Side-chain changes in a nanobody against an Algoriphagus nucleotidyltransferase domain

The site on this target, a polymerase beta nucleotidyltransferase domain-containing protein from Algoriphagus, posed a mixed chemical problem. Leucines and a tryptophan lay among aspartates and amides, so a binder had to cover nonpolar surface without stranding polar groups. All structures and effects on binding reported here were computed rather than measured.

Target sequence: MNQSTQHNVLASELGLKDSQLEEIRNFADKNPAIEEVIVYGSRAKGNYRPGSDVDLILVGKDLKLADQLSFWNDLDDSYQPYFFDVAILHQIQNDSLLEHIERVGKKIFVREV

Starting nanobody sequence: QVQLVESGGGLVQPGGSLRLSCAASGFTFDDYQMGWFRQDPGKEREFVAALRWYGDSTAYADSVKGRFTISRDNAKNTLYLQMNNPKPEDTAVYYCARQQAITSRLRLDLVDYWGQGTQVTVSS

Modelled complex:
Amino acid sequence: MNQSTQHNVLASELGLKDSQLEEIRNFADKNPAIEEVIVYGSRAKGNYRPGSDVDLILVGKDLKLADQLSFWNDLDDSYQPYFFDVAILHQIQNDSLLEHIERVGKKIFVREV
Amino acid sequence: QVQLVESGGGLVQPGGSLRLSCAASGFTFDDYQMGWFRQDPGKEREFVAALRWYGDSTAYADSVKGRFTISRDNAKNTLYLQMNNPKPEDTAVYYCARQQAITSRLRLDLVDYWGQGTQVTVSS
Repeated sequence: MNQSTQHNVLASELGLKDSQLEEIRNFADKNPAIEEVIVYGSRAKGNYRPGSDVDLILVGKDLKLADQLSFWNDLDDSYQPYFFDVAILHQIQNDSLLEHIERVGKKIFVREV
Repeated sequence: QVQLVESGGGLVQPGGSLRLSCAASGFTFDDYQMGWFRQDPGKEREFVAALRWYGDSTAYADSVKGRFTISRDNAKNTLYLQMNNPKPEDTAVYYCARQQAITSRLRLDLVDYWGQGTQVTVSS
């Protein structure tokens, strides 16, 4: 088994509680089109502030805007105290953002096949 | 074809008001997150205001909070920026923007379509 960033990511490194991180994983697991979830931005870099957004990338070849909205609605309904940013990886056109995600992104969910 | 067309820019005195409009076509307007950026010469575009596609959630840059109001008219496929009490620092080209991501603010690196821009000049 390959060691992945998911195995090495602690919720505390992201400024989250263990229960909060697990809840995000459970929302991702509900939708088979979601193959991975990646945290990026300040929480992935460790320089977040209280109240920083949680920046999330959904990975999956079949992902559509409706999947993104459904996942975001689950997060919004969760009563977690954060604002969530949700984008789909294959919709991102900005090369600098793609390089940032590759360099610092932390996979918090990877679907088992 | 997606189009975003800004209008309503011009010269305004400090303490006055100006309303910018962004007419959108070629997509289902209320299915996207939309907002405004602005740009000074020689600088990157900066976020100004965002409105979620449900229309009940807004975000503002700290520099404009309490002075600018974003709104929309879904029947006209039009986004608005009401600029009250503009300051000389608000002088910039204002751009309407659309993105597919769902975020608390619009993100420069997630915008997929821009308007042509409209100049706002706040005189002293």

Residues were numbered sequentially along each chain, without an antibody numbering scheme. The starting nanobody engaged the target mainly through its third binding loop, CDR3, while Trp53 and Tyr54 of its CDR2 rested on the target's Leu69. Each trial made one change to the best design so far and was compared with that design.

Trial 1 put glutamate in place of the binder's Gln100, a CDR3 residue that lay against the target's Gln91. The change likely disfavored complex formation by a wide margin. No reliable binding arrangement emerged, so new contacts could not be assigned. Glutamate kept the shape of glutamine but exchanged a hydrogen-bond donor for a negative charge, plausibly a poor match for this aspartate-rich site.

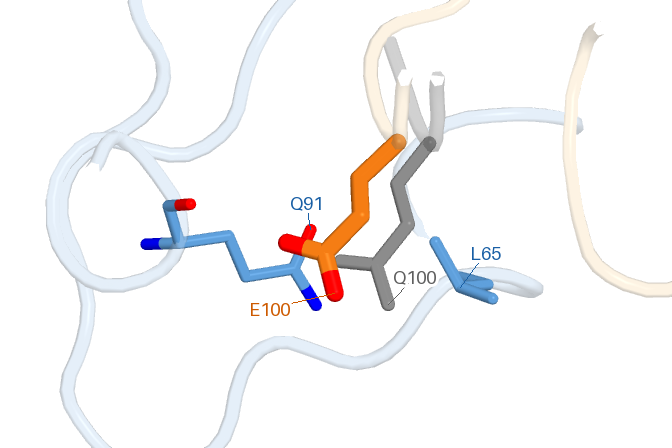
Glutamate in place of Gln100 near the target's Leu65 and Gln91, with the old side chain gray, the new one orange and target residues blue. Here and below, any dashes link polar atoms that lie close in one sampled model; the text follows the consensus of the predictions, so the two can differ.

Trial 2 put leucine in place of the same Gln100, beside the target's Gln91. Predicted affinity fell relative to the starting design. The complex again could not be placed with confidence. Because leucine is neutral, the result suggested that the amide itself was useful here.

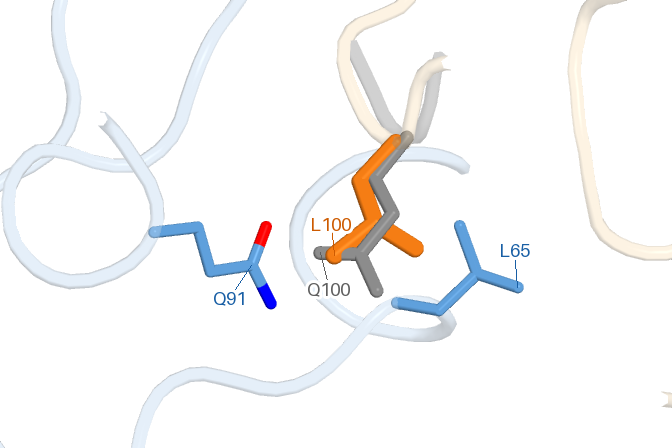
Leucine in place of Gln100, with the target's Leu65 and Gln91.

Trial 3 put arginine in place of the binder's Gly55, a CDR2 residue with no consistent target contact. Predicted recognition of the target was better, and the variant became the best design so far. Arg55 lay against the target's Trp72, hydrogen-bonded to Asn73 and formed salt bridges with Asp76 and Asp77. Its long, positively charged side chain apparently reached an acidic stretch of helix that glycine had left unused.

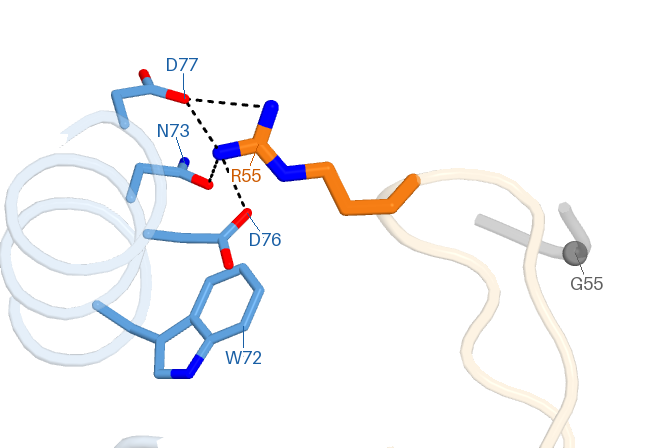
Arginine in place of Gly55 by the target's Trp72, Asn73, Asp76 and Asp77, with the earlier binder superimposed on the new pose.

Trial 4 put phenylalanine in place of Leu110 in CDR3, which nestled against the target's Ile92 and Leu97. The modelled result was a loss of binding relative to the best design so far. The ring retained those neighbors and also reached the target's Ala87. The added contact did not explain the loss, although a flat, rigid ring may have fitted this aliphatic patch less well.

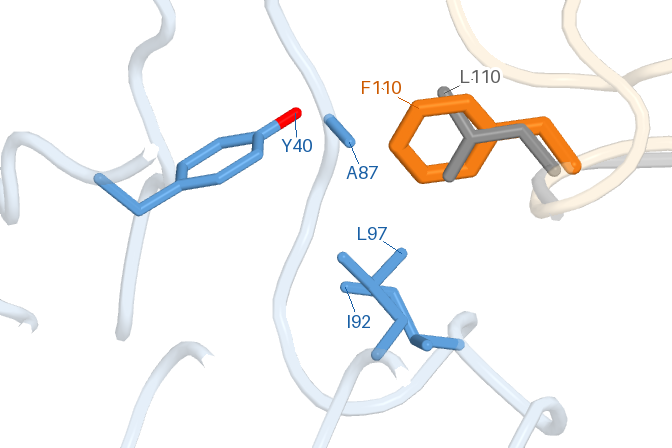
Phenylalanine in place of Leu110, with the target's Tyr40, Ala87, Ile92 and Leu97.

Trial 5 put serine in place of Asp30 in CDR1, which had no regular contact with the target. There was reason to expect binding to be neither appreciably stronger nor weaker, and the change was not kept. Ser30 also stayed clear of the target, while the backbone of the binder's Gln100 gained a hydrogen bond to the target's Gln68. The charge at position 30 seemed to matter little.

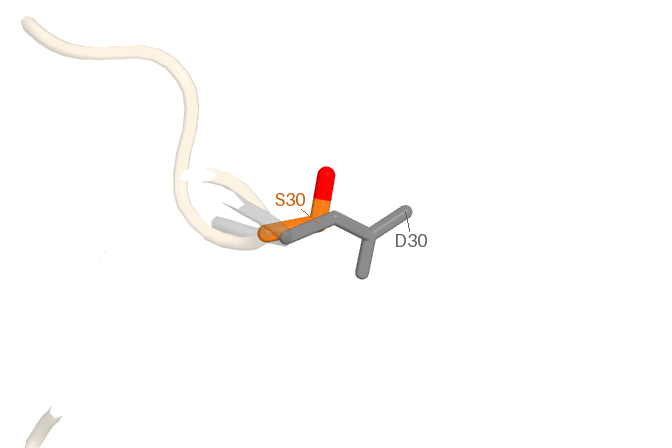
Serine in place of Asp30, with no target residue close enough to be drawn.

Trial 6 put lysine in place of Thr103 in CDR3, which sat against Asp85 on a target strand. The change likely disfavored complex formation strongly. No dependable pose was obtained. Although a positive charge might seem suited to aspartate, lysine may have been too long for this position, and the binder's Arg107 already paired with Asp85.

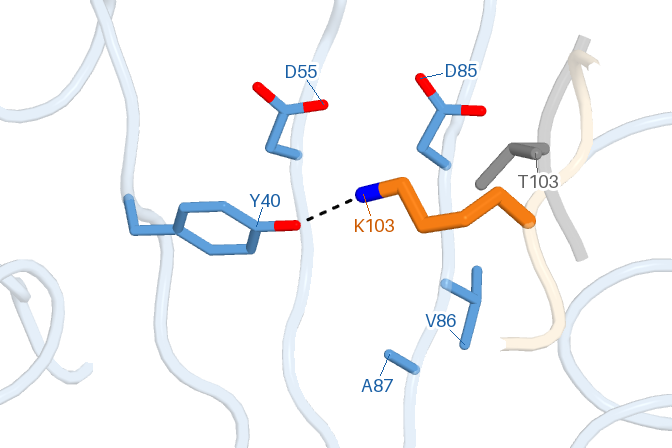
Lysine in place of Thr103, with the target's Tyr40, Asp55, Asp85, Val86 and Ala87.

Trial 7 put serine in place of Phe29, a CDR1 residue that made no lasting target contact. Predicted affinity rose, and Ser29 was carried forward with Arg55. The serine likewise did not engage the target, but the backbone of the binder's Gln100 gained a hydrogen bond to the target's Gln68. That bond had appeared without benefit in trial 5, so the contacts left the gain unexplained; an indirect effect on loop shape was possible.

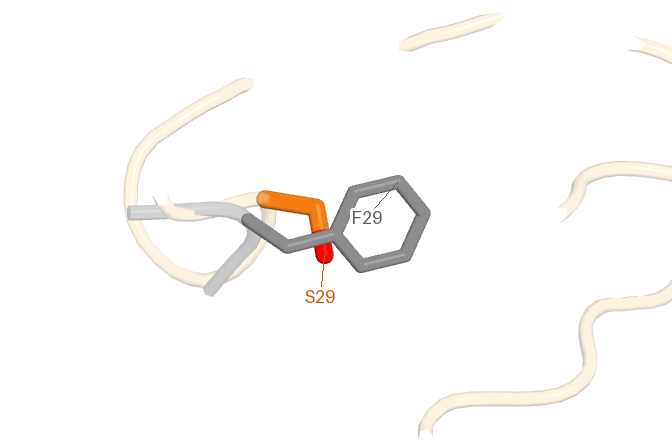
Serine in place of Phe29, with no target residue near enough to appear.

Trial 8 put isoleucine in place of Ser104 in CDR3. The serine hydrogen-bonded to the target's Asp53, touched Phe83 and bonded through its backbone to Asp85. Modelled recognition of the target was much poorer. Ile104 preserved the Phe83 and Asp85 contacts but lost the bond to Asp53, probably leaving a bulky nonpolar group where a small polar one fitted better.

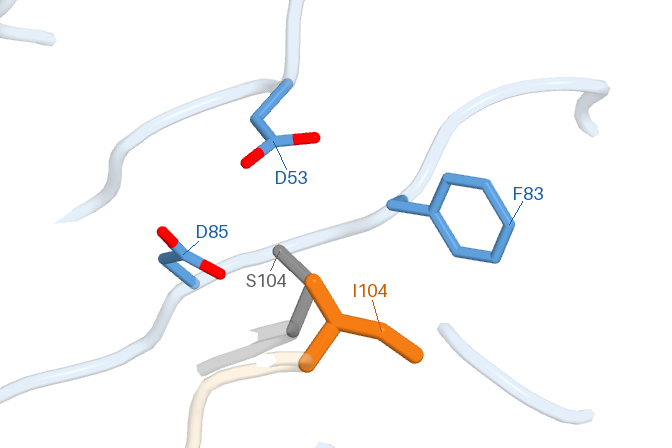
Isoleucine in place of Ser104, with the target's Asp53, Phe83 and Asp85.

Trial 9 put aspartate in place of the binder's Gln100, which by then touched the target's Leu65, hydrogen-bonded to Gln91 and bonded through its backbone to Gln68. Binding was predicted to show a large loss. The variant yielded no trustworthy pose. Together with glutamate and leucine, this suggested a preference for a neutral amide and a particular intolerance of negative charge.

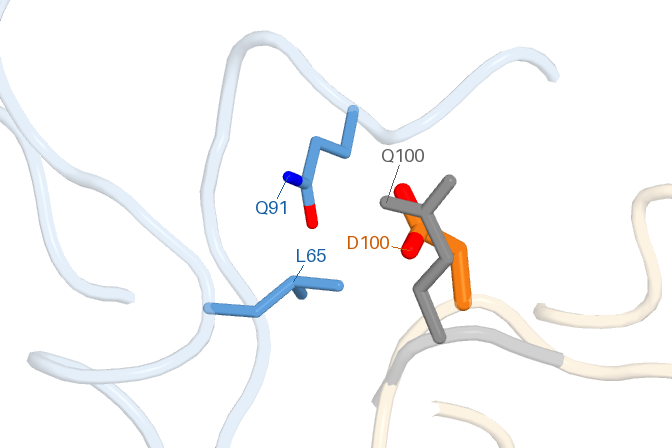
Aspartate in place of Gln100 near the target's Leu65 and Gln91, with the variant superimposed on the earlier design's pose.

Trial 10 put histidine in place of Asp109 in CDR3, which lay against the target's Asn94 and Leu97. There was reason to expect much weaker binding. His109 retained only Leu97. The binder's Arg107 lost its hydrogen bond to the target's Tyr40 and gained a salt bridge with Asp53, while the binder's Arg55 lost its bridge with Asp77. These shifts suggested that the bulkier ring disturbed the seating of the nanobody.

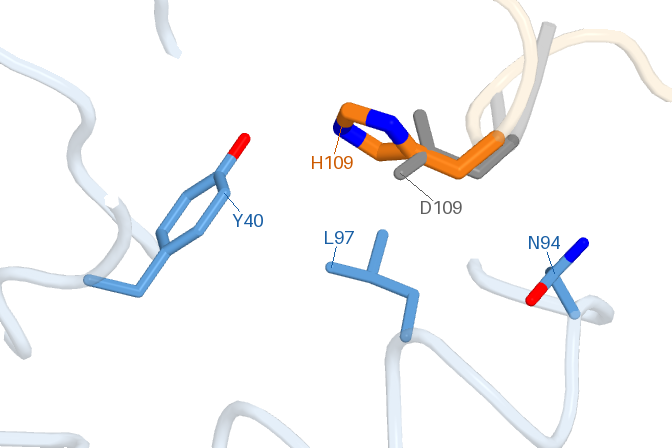
Histidine in place of Asp109, with the target's Tyr40, Asn94 and Leu97.

Trial 11 put phenylalanine in place of Leu110, still against the target's Ile92 and Leu97, this time with Ser29 in the binder. The change likely disfavored complex formation. The ring added Ala87 as before, and the binder's Gln100 lost its hydrogen bond to the target's Gln91. A loss in both backgrounds supported the inference that leucine was the better fit.

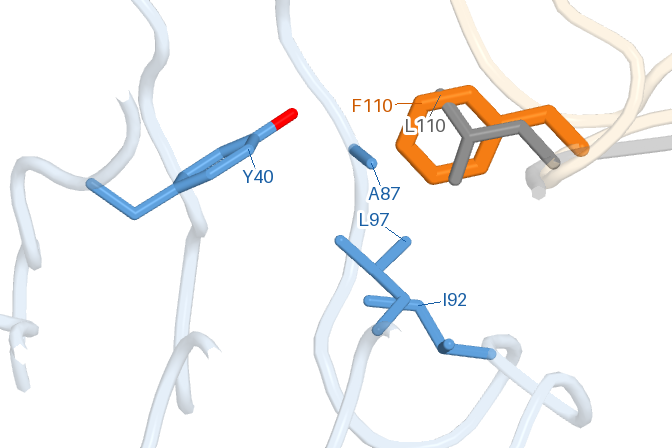
Phenylalanine in place of Leu110 in the Ser29 design, with the target's Tyr40, Ala87, Ile92 and Leu97.

Trial 12 put proline in place of Arg52 in CDR2, which had no stable target contact. Predicted affinity fell sharply. Pro52 also made none, but the binder's Trp53 gained contact with the target's Leu65, and its Arg55 lost the hydrogen bond to Asn73. Replacing Arg52 may have altered how the loop presented these neighbors.

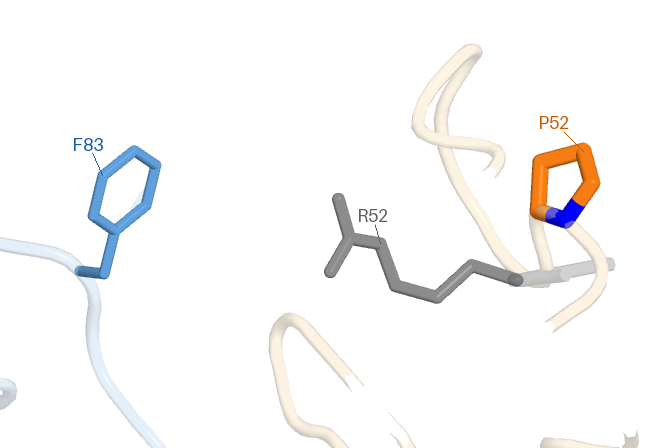
Proline in place of Arg52, with the target's Phe83.

Trial 13 put tryptophan in place of Asp112 in CDR3, which only grazed the target's Gln93. Predicted recognition of the target was far poorer. Trp112 settled against Gln93, but the binder's Gln100 lost its backbone bond to the target's Gln68 and its contact with Gln91, including the hydrogen bond. The large ring seemed to gain its contact by displacing a more valuable one.

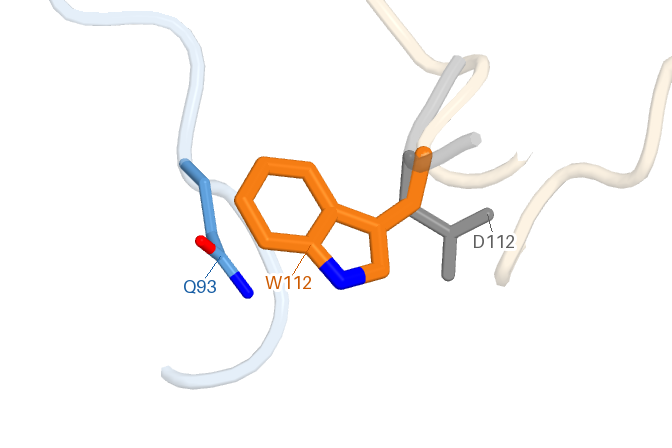
Tryptophan in place of Asp112, with the target's Gln93.

Trial 14 put isoleucine in place of the binder's Asp109, next to the target's Asn94 and Leu97. The computed result was a large loss of binding. No well-defined complex emerged. Despite the nearby leucine, a nonpolar side chain appeared unsuitable, perhaps because the aspartate helped hold CDR3 in shape.

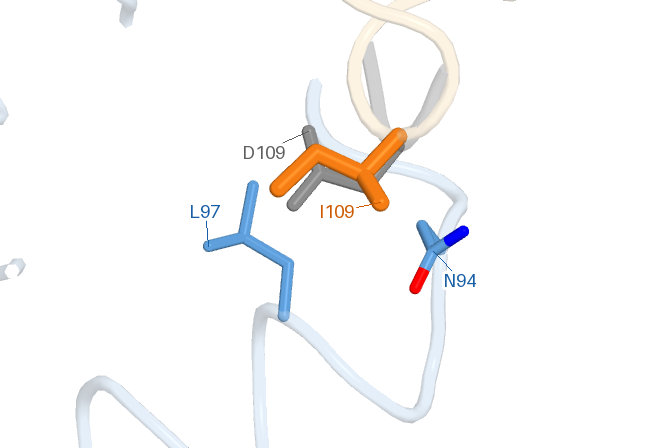
Isoleucine in place of Asp109, with the target's Asn94 and Leu97.

Trial 15 put histidine in place of the binder's Arg55, which contacted the target's Trp72, Asn73, Asp76 and Asp77. There was reason to expect weaker binding. His55 still lay on Trp72 but made neither the hydrogen bond nor the salt bridges. Shorter and mostly uncharged, it supported the inference that arginine's advantage came from reach and charge.

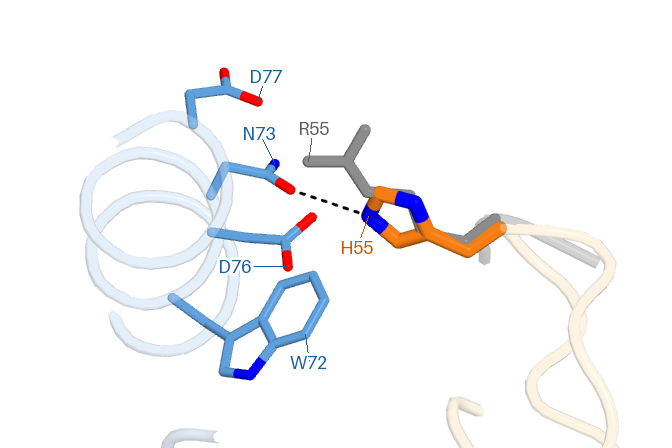
Histidine in place of Arg55, with the target's Trp72, Asn73, Asp76 and Asp77.

Trial 16 put glutamate in place of the binder's Asp109, which adjoined the target's Asn94 and Leu97. The change likely disfavored complex formation, though less than histidine or isoleucine had. Glu109 kept the same neighbors, so the contacts did not account for the loss. The series suggested that both the negative charge and the short length of aspartate mattered.

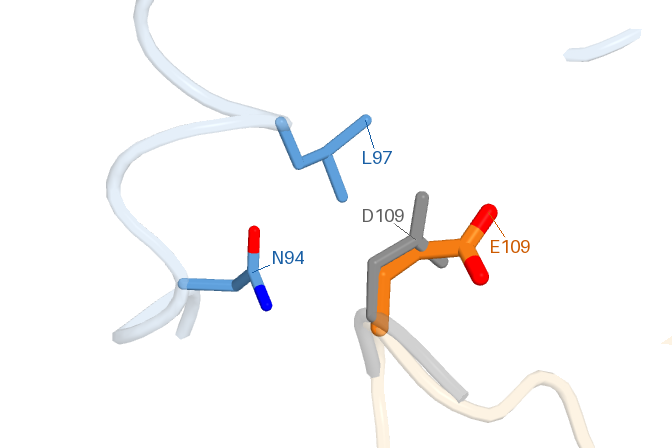
Glutamate in place of Asp109, with the target's Asn94 and Leu97.

Trial 17 put leucine in place of Ala101 in CDR3, which rested on the target's Ala87. Predicted affinity fell steeply. The binder's position on the target became uncertain. Leucine probably needed more room than was available, which could have disrupted the backbone hydrogen bond between the adjacent Ile102 and the target's Val86.

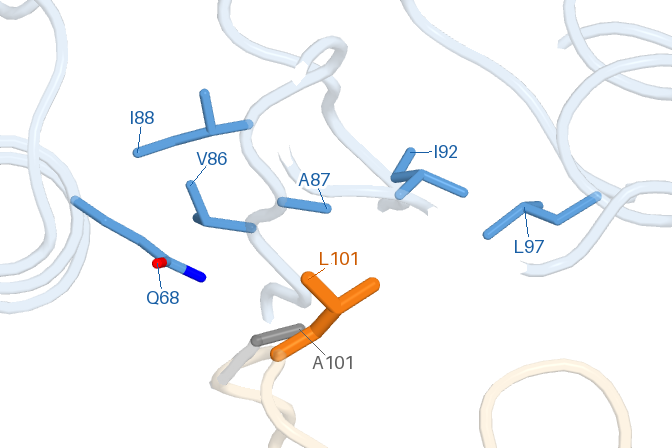
Leucine in place of Ala101, with the target's Gln68, Val86, Ala87, Ile88, Ile92 and Leu97.

Trial 18 put isoleucine in place of the binder's Arg52, which lacked any persistent target contact. Modelled recognition of the target was much poorer. Ile52 did not engage the target either, and the binder's Arg55 again lost its hydrogen bond to Asn73. Since isoleucine and proline behaved alike, the likelier cause was loss of an indirect supporting role of arginine, rather than proline's rigidity alone.

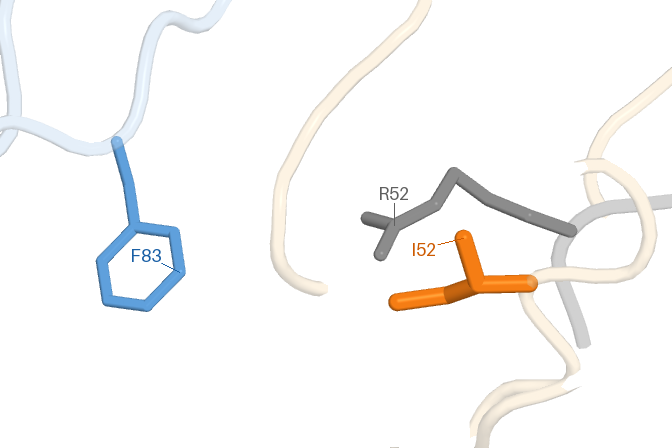
Isoleucine in place of Arg52, with the target's Phe83.

Trial 19 put asparagine in place of the binder's Asp112, in light contact with the target's Gln93. The predicted result was a gain in binding, and the change was kept. Asn112 hydrogen-bonded to the backbone of the target's Gln91, although the binder's Ser104 lost its backbone bond to Asp85. Asparagine probably helped by supplying a donor and removing a charge without adding the bulk of tryptophan.

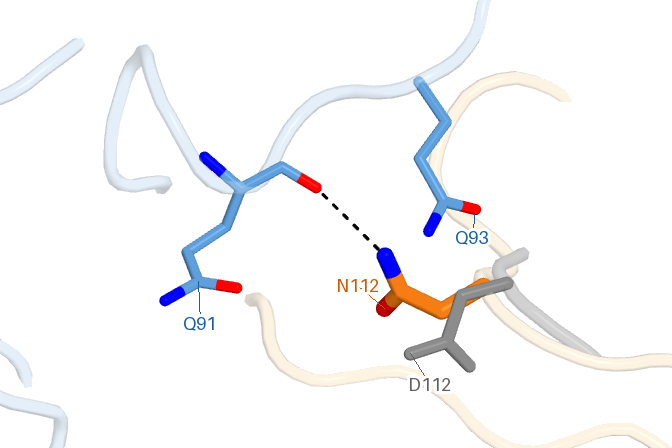
Asparagine in place of Asp112, with the target's Gln91 and Gln93.

The best design overall combined Ser29, Arg55 and Asn112. It was predicted to bind far better than the starting nanobody, with a confidently modelled interface.

Final nanobody sequence: QVQLVESGGGLVQPGGSLRLSCAASGFTSDDYQMGWFRQDPGKEREFVAALRWYRDSTAYADSVKGRFTISRDNAKNTLYLQMNNPKPEDTAVYYCARQQAITSRLRLDLVNYWGQGTQVTVSS

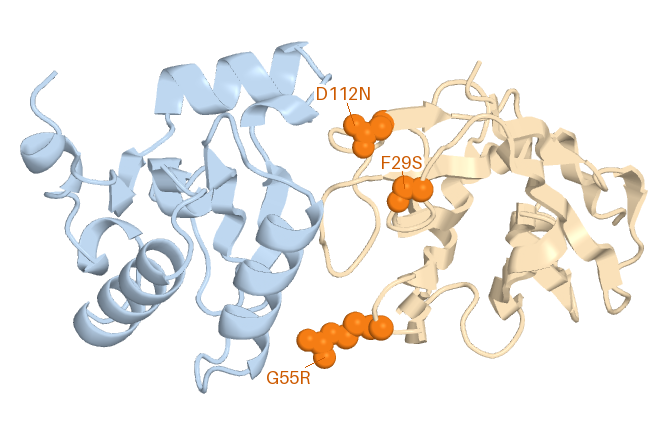
The whole final complex, with the target pale blue, the binder pale orange and side chains that differ from the start as orange spheres.

In this model, CDR3 carried most of the interface. The binder's Ile102 lay against the target's Gln68, Leu69 and Trp72 and paired with the backbone of Val86. The binder's Arg107 hydrogen-bonded to the target's Tyr40 and formed salt bridges with its Asp55 and Asp85. Outside CDR3, the binder's Asp31 and Tyr32 covered the target's Leu65, and its Tyr54 covered Leu69 and Trp72. None of these binder residues was varied.

Among the binder positions tested, the predictions favored a long, positive side chain at 55, reaching the target's Trp72, Asn73 and Asp76, and neutral amides at 100 and 112, beside its Gln91. They favored compact residues along the target's strand, namely alanine at 101 and threonine at 103, along with aspartate at 109 and leucine at 110 against its Leu97. Serine at 29 and 104 and arginine at 52 were also preferred, although none made a steady contact in the final model. The predictions argued against acids or leucine at 100, nonpolar replacements at 52, 104 and 109, and extra bulk at 101, 103, 109, 110 and 112, even where a larger side chain touched more of the target.